# Side-chain substitutions in a minibinder for a bacterial metal-binding protein

The site on this bacterial metal-binding protein mixes nonpolar side chains with charged residues and exposed backbone groups. A binder has to cover the greasy surface without stranding polar groups that would otherwise hydrogen-bond to water. All structures and outcomes described here are computed, not measured.

Target sequence: MGSDTESRMTYRQQLARLTREAKRLGATSAAIILSEDIQVKDNLAALCNGDYTCPNYGLAASCPPYVKGPVEFRKWQAESKYSVTVKIEVPASAMFSDERKEVMQLLHQIVAAVEQKAVEAGFVKSKAFAGGSCKELFCEDQEACCVVAENKTCRHIEVARPSMSGFGIDVTRLMQSCGWSAPKAEQSNVSDQNATSWVAGLILLA

Starting minibinder, 73 residues: MRERRKIRRQLRSFARVVAFSKSRNPDAPDMKLETVLDMISERFPGLSPREAYRYARRAVRLIRKYRREELRR

Co-folded model of the target and the binder:
């Protein structure tokens, strides 16, 4: 599929290839949206920064205070016309069990790989966003983030990406704009064998 | 021994997560072995290259098996 009979793909073909690749990598759904339509709210980012009991604050380069949140995202958003959104559907029970880590690691791997494909396609300023703490997901057995503590290259630079929530991205509205919205399952619904949940990711293309 | 048992359990969970996700979209392309190998190597960095390859092959088979099970529901 790489080079086809034409040496250059149209812009629309490049966008479609990115969504197909997300699904090949394990996403249930992928869509293209206008980056300007992504809702960014300071109060949502403040929940991550204002909660002094947050166990991940200051623990990784992808976390506050090392990311600047909504101000930084809006700057990148202004330079991006289209974004790729991805969704992974899972059984609701997976989000309240040890399987949650596998789900979130998969999300990071998908958005990072799609970001890489976007850069290869010429969107050289593309930035991927996932969910959950990279410290918790990839460096749980490490005392400290080597970027923060030792000024070294991230051990997981190929896959670890910052959480959308640290940037104030309104994920619920993002999902609604894609037509994917269903309420996330609550823990009280875990016994329902048919209950589903989801996690989401975002790749700004620039 | 406990580490190997834990890795095998996590491998099955990974495969079930991927299979469930892909079963929700019947047009989703198959996942390539190379991609699964990269994901396994990242998830279990203590594995030798040879062992990571064996687990990746097993994961591909499990994903395929579990996807068929989900589609029959």
């Amino acid at each position: 599929m790489g080079s086809d009979t034409e040496s250059r793909m149209t812009y629309r073909q490049q966008l479609a290839r990115l969504t197909r690749e997300a699904k090949r990598l394990g996403a249930t759904s992928a869509a293209i949206i206008l980056s300007e339509d992504i809702q960014v709210k300071d109060n949502l980012a403040a929940l991550c920064n204002g909660d002094y009991t947050c166990p991940n604050y200051g623990l990784a380069a992808s976390c506050p205070p090392y990311v600047k949140g909504p101000v930084e995202f809006r700057k990148w958003q202004a330079e991006s016309k289209y974004s790729v959104t991805v969704k992974i559907e899972v059984p609701a029970s997976a989000m309240f069990s040890d399987e949650r880590k596998e789900v979130m690691q998969l999300l990071h791997q998908i958005v990072a790989a799609v970001e890489q494909k976007a850069v290869e396609a010429g969107f050289v300023k593309s930035k991927a966003f996932a969910g959950g703490s990279c410290k918790e997901l990839f460096c749980e057995d490490q005392e400290a983030c080597c970027v923060v503590a030792e000024n070294k290259t991230c051990r997981h630079i190929e896959v670890a990406r910052p959480s959308m929530s640290g940037f104030g991205i309104d994920v619920t509205r993002l999902m609604q704009s894609c037509g994917w919205s269903a309420p996330k399952a609550e823990q009280s619904n875990v016994s329902d064998q048919n209950a589903t949940s989801w996690v989401a990711g975002l790749i700004l293309l620039a | 021994m406990r580490e190997r048992r834990k890795i095998r359990r996590q491998l099955r969970s990974f495969a079930r997560v991927v299979a469930f996700s892909k079963s929700r979209n019947p047009d989703a392309p198959d996942m390539k072995l190379e991609t699964v190998l990269d994901m396994i190597s990242e998830r279990f960095p203590g594995l030798s290259p040879r062992e990571a390859y064996r687990y990746a092959r097993r994961a591909v088979r499990l994903i395929r098996k579990y996807r068929r099970e989900e589609l029959r529901r």

Every substitution is in the binder. Each mutant is compared with the parent sequence, meaning the best design up to that point.

## Ser21Asn, Met39Phe and Glu42Arg

Asparagine in place of Ser21, phenylalanine in place of Met39 and arginine in place of Glu42 are together predicted to be tolerated. Ser21, in helix 1, hydrogen-bonds to target Gly26 and Thr28, whereas asparagine bonds only to Thr28. In helix 2, Phe39 still meets target Leu106 but loses Gln109, and Arg42 gives up a hydrogen bond to target His156. New salt bridges to target Glu102 and Asp141 may compensate. The parent sequence stays.

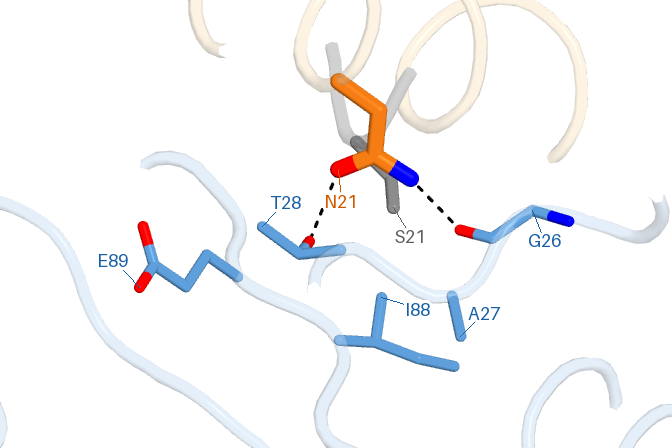
Asparagine (new, orange) in place of Ser21 (old, gray), with target residues including Gly26 and Thr28 in blue. The close-ups each come from a single predicted structure, whose polar contacts are dashed; the text goes by what most predictions agree on, which may be fewer bonds.

## Ser21Gln

Glutamine in place of Ser21 is predicted to be severely damaging. The mutant has no reliable bound position, so its contacts cannot be read. Serine's short hydroxyl reaches the target backbone at close range, and glutamine is probably too long for that space.

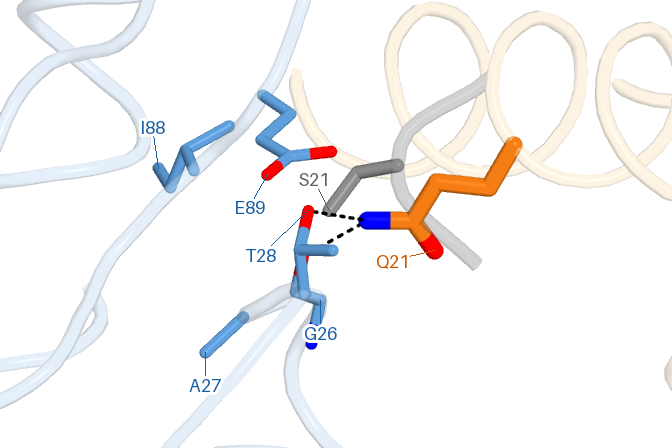
Glutamine in place of Ser21, beside target Gly26, Ala27 and Thr28.

## Ser21Pro

With proline in place of Ser21, the predicted effect is severely damaging. Proline only grazes target Gly26 and Thr28, and neighboring binder Lys22 loses its hydrogen bonds to the target backbone. Proline cannot donate a hydrogen bond and may also distort helix 1.

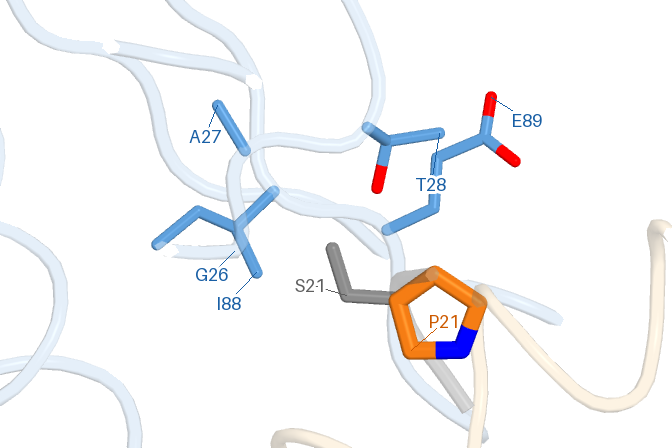
Proline in place of Ser21, near target Gly26, Thr28 and Glu89.

## Phe20Tyr

Tyrosine in place of Phe20 is predicted to be tolerated. Either ring reaches from helix 1 to target Glu89, Val90 and Pro91. The added hydroxyl finds no evident partner, and the substitution is not kept.

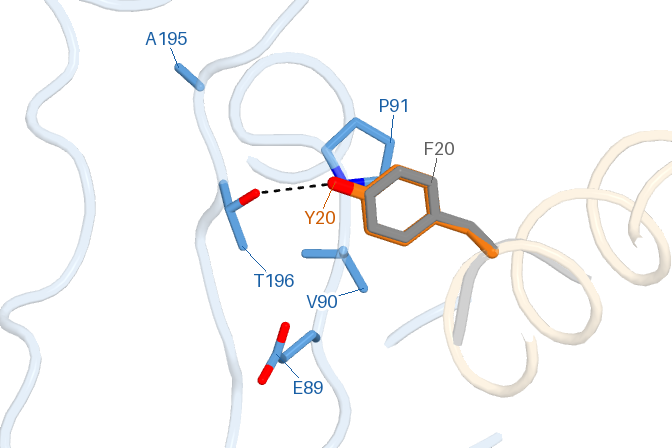
Tyrosine in place of Phe20, with target Glu89, Val90 and Pro91.

## Asn25His, Pro29Phe and Arg43Leu

A mutant with histidine in place of Asn25, phenylalanine in place of Pro29 and leucine in place of Arg43 is predicted to suffer severe damage. In the loop, His25 loses the hydrogen bond to target Thr28, and Phe29 touches only target Arg24, where proline also reaches Arg20 and Lys23. Leu43, in helix 2, trades hydrogen bonds to target Glu102 and Gln105 for contact with Leu25, Gln109 and Ile110. The binder shifts, and no single substitution can be blamed.

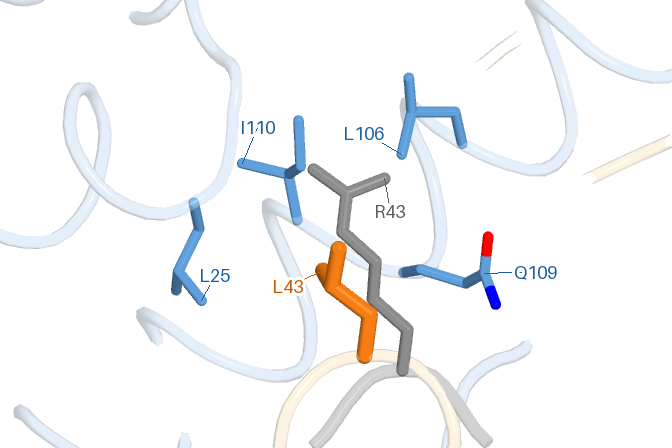
Leucine in place of Arg43 near target Leu25, Gln109 and Ile110, with the old binder overlaid on the new pose.

## Gln10Phe, Pro29Tyr and Met31Trp

Combining phenylalanine in place of Gln10, tyrosine in place of Pro29 and tryptophan in place of Met31 is predicted to be highly damaging. Phe10, in helix 1, reaches target Leu106, while both new loop rings lie against target Arg24. The binder moves, losing the contacts of Val17 with target Val103 and of Ser21 with target Gly26. The added bulk seems to win new contacts at the expense of the existing fit.

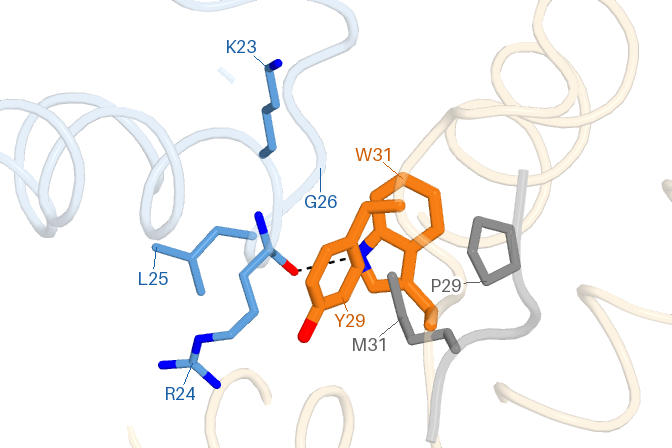
Tryptophan in place of Met31 and tyrosine in place of Pro29 near target Lys23 and Arg24, with the old binder overlaid on the new pose.

## Asp30Pro

Proline in place of Asp30 is predicted to be advantageous. The aspartate only brushes target Arg24, whereas the proline's backbone hydrogen-bonds to it. Binder Phe20, Asn25 and Ala28 gain contact with target Thr196, Thr28 and Lys23, respectively. Proline restricts backbone rotation, so it plausibly holds the loop in a shape that suits the site. This mutant becomes the parent sequence.

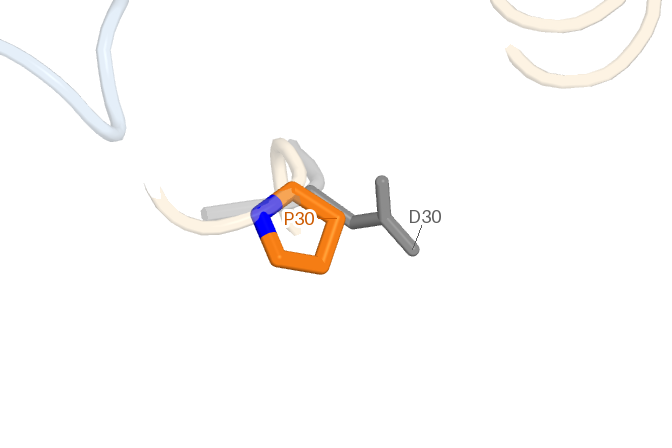
Proline in place of Asp30, with no target residue near enough to draw.

## Phe14Trp

Tryptophan in place of Phe14 is damaging in the prediction. Neither ring at this helix 1 position does more than skim target Glu102 and Leu106. The hydrogen bond from Pro30 disappears, but the local contacts do not explain the result.

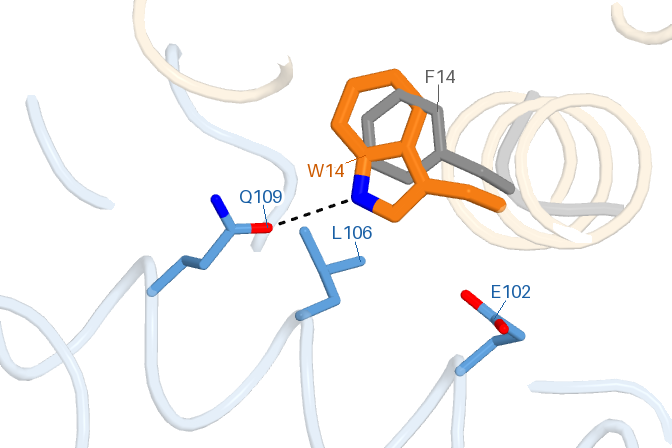
Tryptophan in place of Phe14, with target Glu102, Leu106 and Gln109.

## Arg43Ile

The design is predicted to tolerate isoleucine in place of Arg43. In the parent sequence, arginine forms a salt bridge with target Glu102 and hydrogen bonds with Gln105 and Gln109; isoleucine simply rests against Gln105. Those polar contacts may be worth little in competition with water, or a new bond from binder Ser13 to target Glu102 may offset their loss. The substitution is not kept.

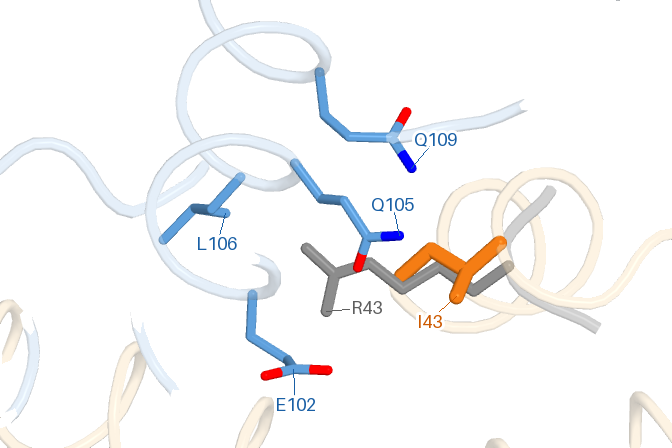
Isoleucine in place of Arg43, with target Glu102, Gln105 and Gln109.

## Met31Leu

Leucine in place of Met31 is predicted to be damaging. It keeps contact with target Leu25 and adds target Arg24, but binder Pro30 loses its hydrogen bond and Phe20 leaves target Thr196. A branched side chain may fit this loop less easily than flexible methionine.

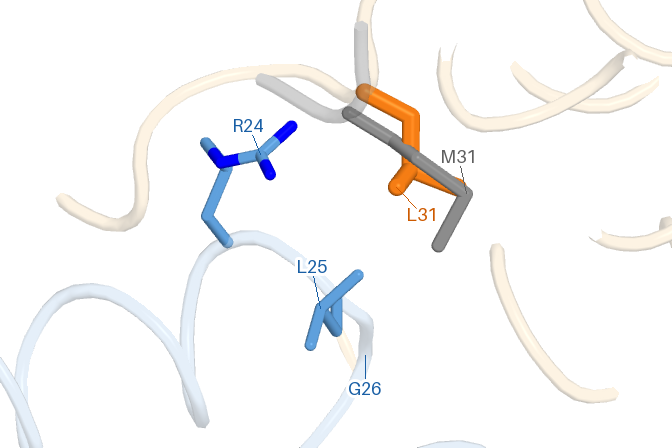
Leucine in place of Met31, beside target Arg24, Leu25 and Gly26.

## Phe20Ile, Lys32Tyr and Arg43Leu

Together, isoleucine in place of Phe20, tyrosine in place of Lys32 and leucine in place of Arg43 are predicted to be damaging. Ile20 retains target Val90 and Pro91 but misses Glu89 and Thr196. In the loop, Tyr32 removes a positive charge near target Arg24 yet makes no lasting contact, while Leu43 lies against target Gln105 and Gln109 without hydrogen bonds. Reduced coverage at position 20 is a possible cause, though it is not isolated.

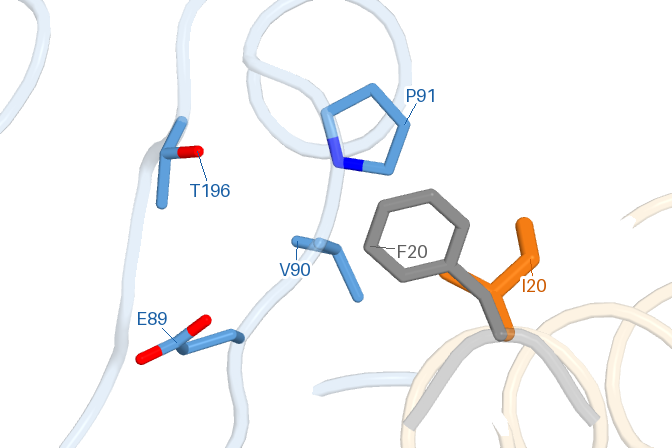
Isoleucine in place of Phe20, with target Glu89, Val90, Pro91 and Thr196.

## Val17Ala, Phe20Leu and Met31Leu

Severe damage is predicted for alanine in place of Val17, leucine in place of Phe20 and leucine in place of Met31. No dependable complex emerges. Leu31 is already unfavorable alone, and shrinking the helix 1 side chains that cover target Val103, Val90 and Pro91 probably adds to the cost.

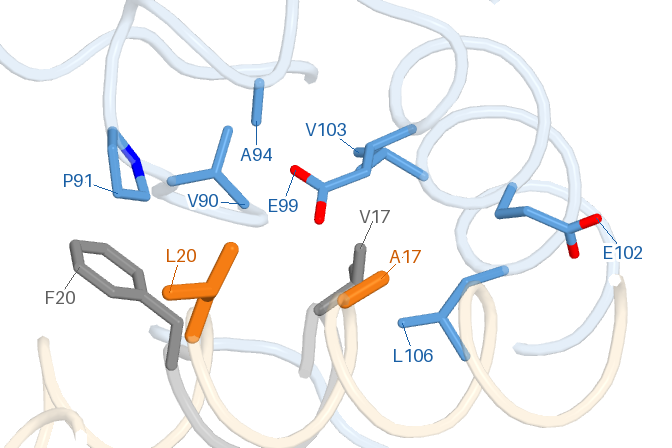
Leucine in place of Phe20 and alanine in place of Val17, near target Val90, Pro91 and Val103.

## Val18Leu, Ala28Pro and Glu42Asp

Leucine in place of Val18, proline in place of Ala28 and aspartate in place of Glu42 are predicted to be tolerated as a set. Leu18, in helix 1, keeps target Leu106 and adds Gly26. Pro28, in the loop, loses target Lys23, and the shorter Asp42 no longer bonds to target His156. Gains and losses appear to balance, and the parent sequence stands.

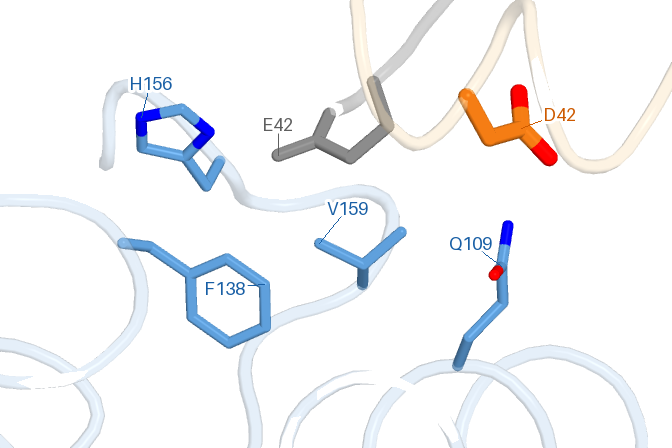
Aspartate in place of Glu42, with target Gln109, His156 and Val159.

## Arg24Glu, Met31Phe and Arg43Met

Glutamate in place of binder Arg24, phenylalanine in place of Met31 and methionine in place of Arg43 are predicted to be strongly damaging. The mutant cannot be placed on the target with confidence. Binder Arg24, in helix 1, pairs with target Glu89, so reversing its charge probably introduces repulsion, although the other substitutions may contribute.

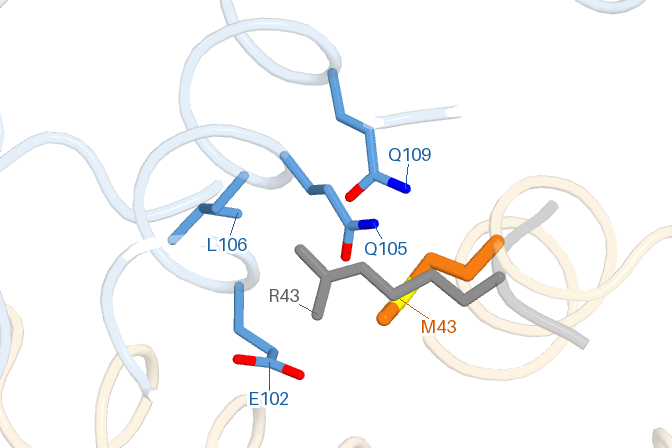
Methionine in place of Arg43, with target Glu102, Gln105 and Gln109.

## Phe14Trp, Val17Ile and Arg43Ile

The combination of tryptophan in place of Phe14, isoleucine in place of Val17 and isoleucine in place of Arg43 is predicted to be advantageous. Trp14 now settles against target Glu102 and Leu106 and hydrogen-bonds to Gln109. Ile17 brings a larger nonpolar group to target Val103, and Ile43 rests on target Gln105.

Alone, Trp14 is damaging and Ile43 is neutral. Removing arginine may free target Gln109 for the indole, but Ile17 is never tested separately, so the credit cannot be divided. All three substitutions enter the parent sequence.

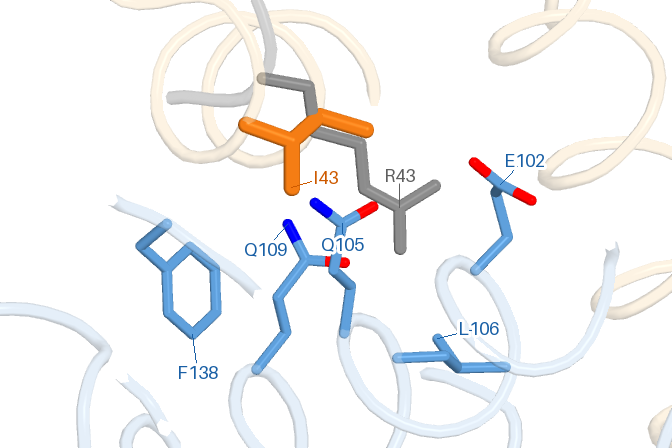
Isoleucine in place of Arg43, with target Gln105, Gln109 and Phe138.

## Ile17Gly

Glycine in place of Ile17 is predicted to be severely damaging. Contact with target Val103 vanishes, as do the links from binder Lys6 to target Glu140 and from Ser13 to target Glu102. Glycine likely leaves a gap and loosens helix 1, and Ile17 is retained.

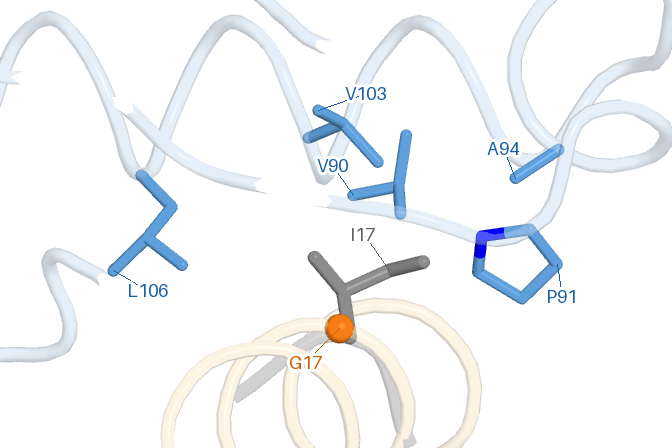
Glycine in place of Ile17, near target Pro91, Val103 and Leu106.

## The resulting design and what the target favors

The best design carries Trp14, Ile17, Pro30 and Ile43. It is predicted to be far better than the start, and its interface is modelled with confidence.

Final sequence: MRERRKIRRQLRSWARIVAFSKSRNPDAPPMKLETVLDMISEIFPGLSPREAYRYARRAVRLIRKYRREELRR

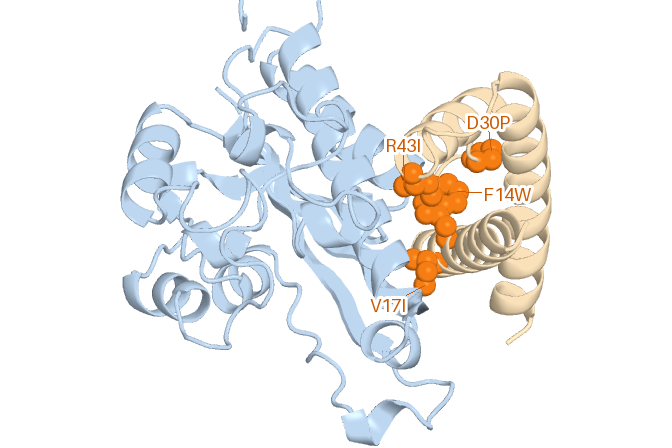
The final complex, with the target pale blue, the binder pale orange and side chains that differ from the start as orange spheres.

The predictions favor an interface carried by helix 1. Position 21 suits a small hydrogen-bonding serine against target Gly26 and Thr28. Position 17 calls for a branched nonpolar side chain on target Val103, and position 20 appears to prefer an aromatic ring over target Val90 and Pro91.

Tryptophan at 14 is favored only in company with isoleucines at 17 and 43, and position 43 need not be charged. In the loop, the predictions prefer methionine at 31 and proline at 30. The final design lacks the Pro30 hydrogen bond, which suggests that loop shape matters more than that bond.

The predictions argue against glutamine or proline at 21, glycine at 17 and leucine at 31. Less certainly, because the evidence comes from combined substitutions, they also disfavor bulky aromatics in the loop and a negative charge at binder position 24, facing target Glu89.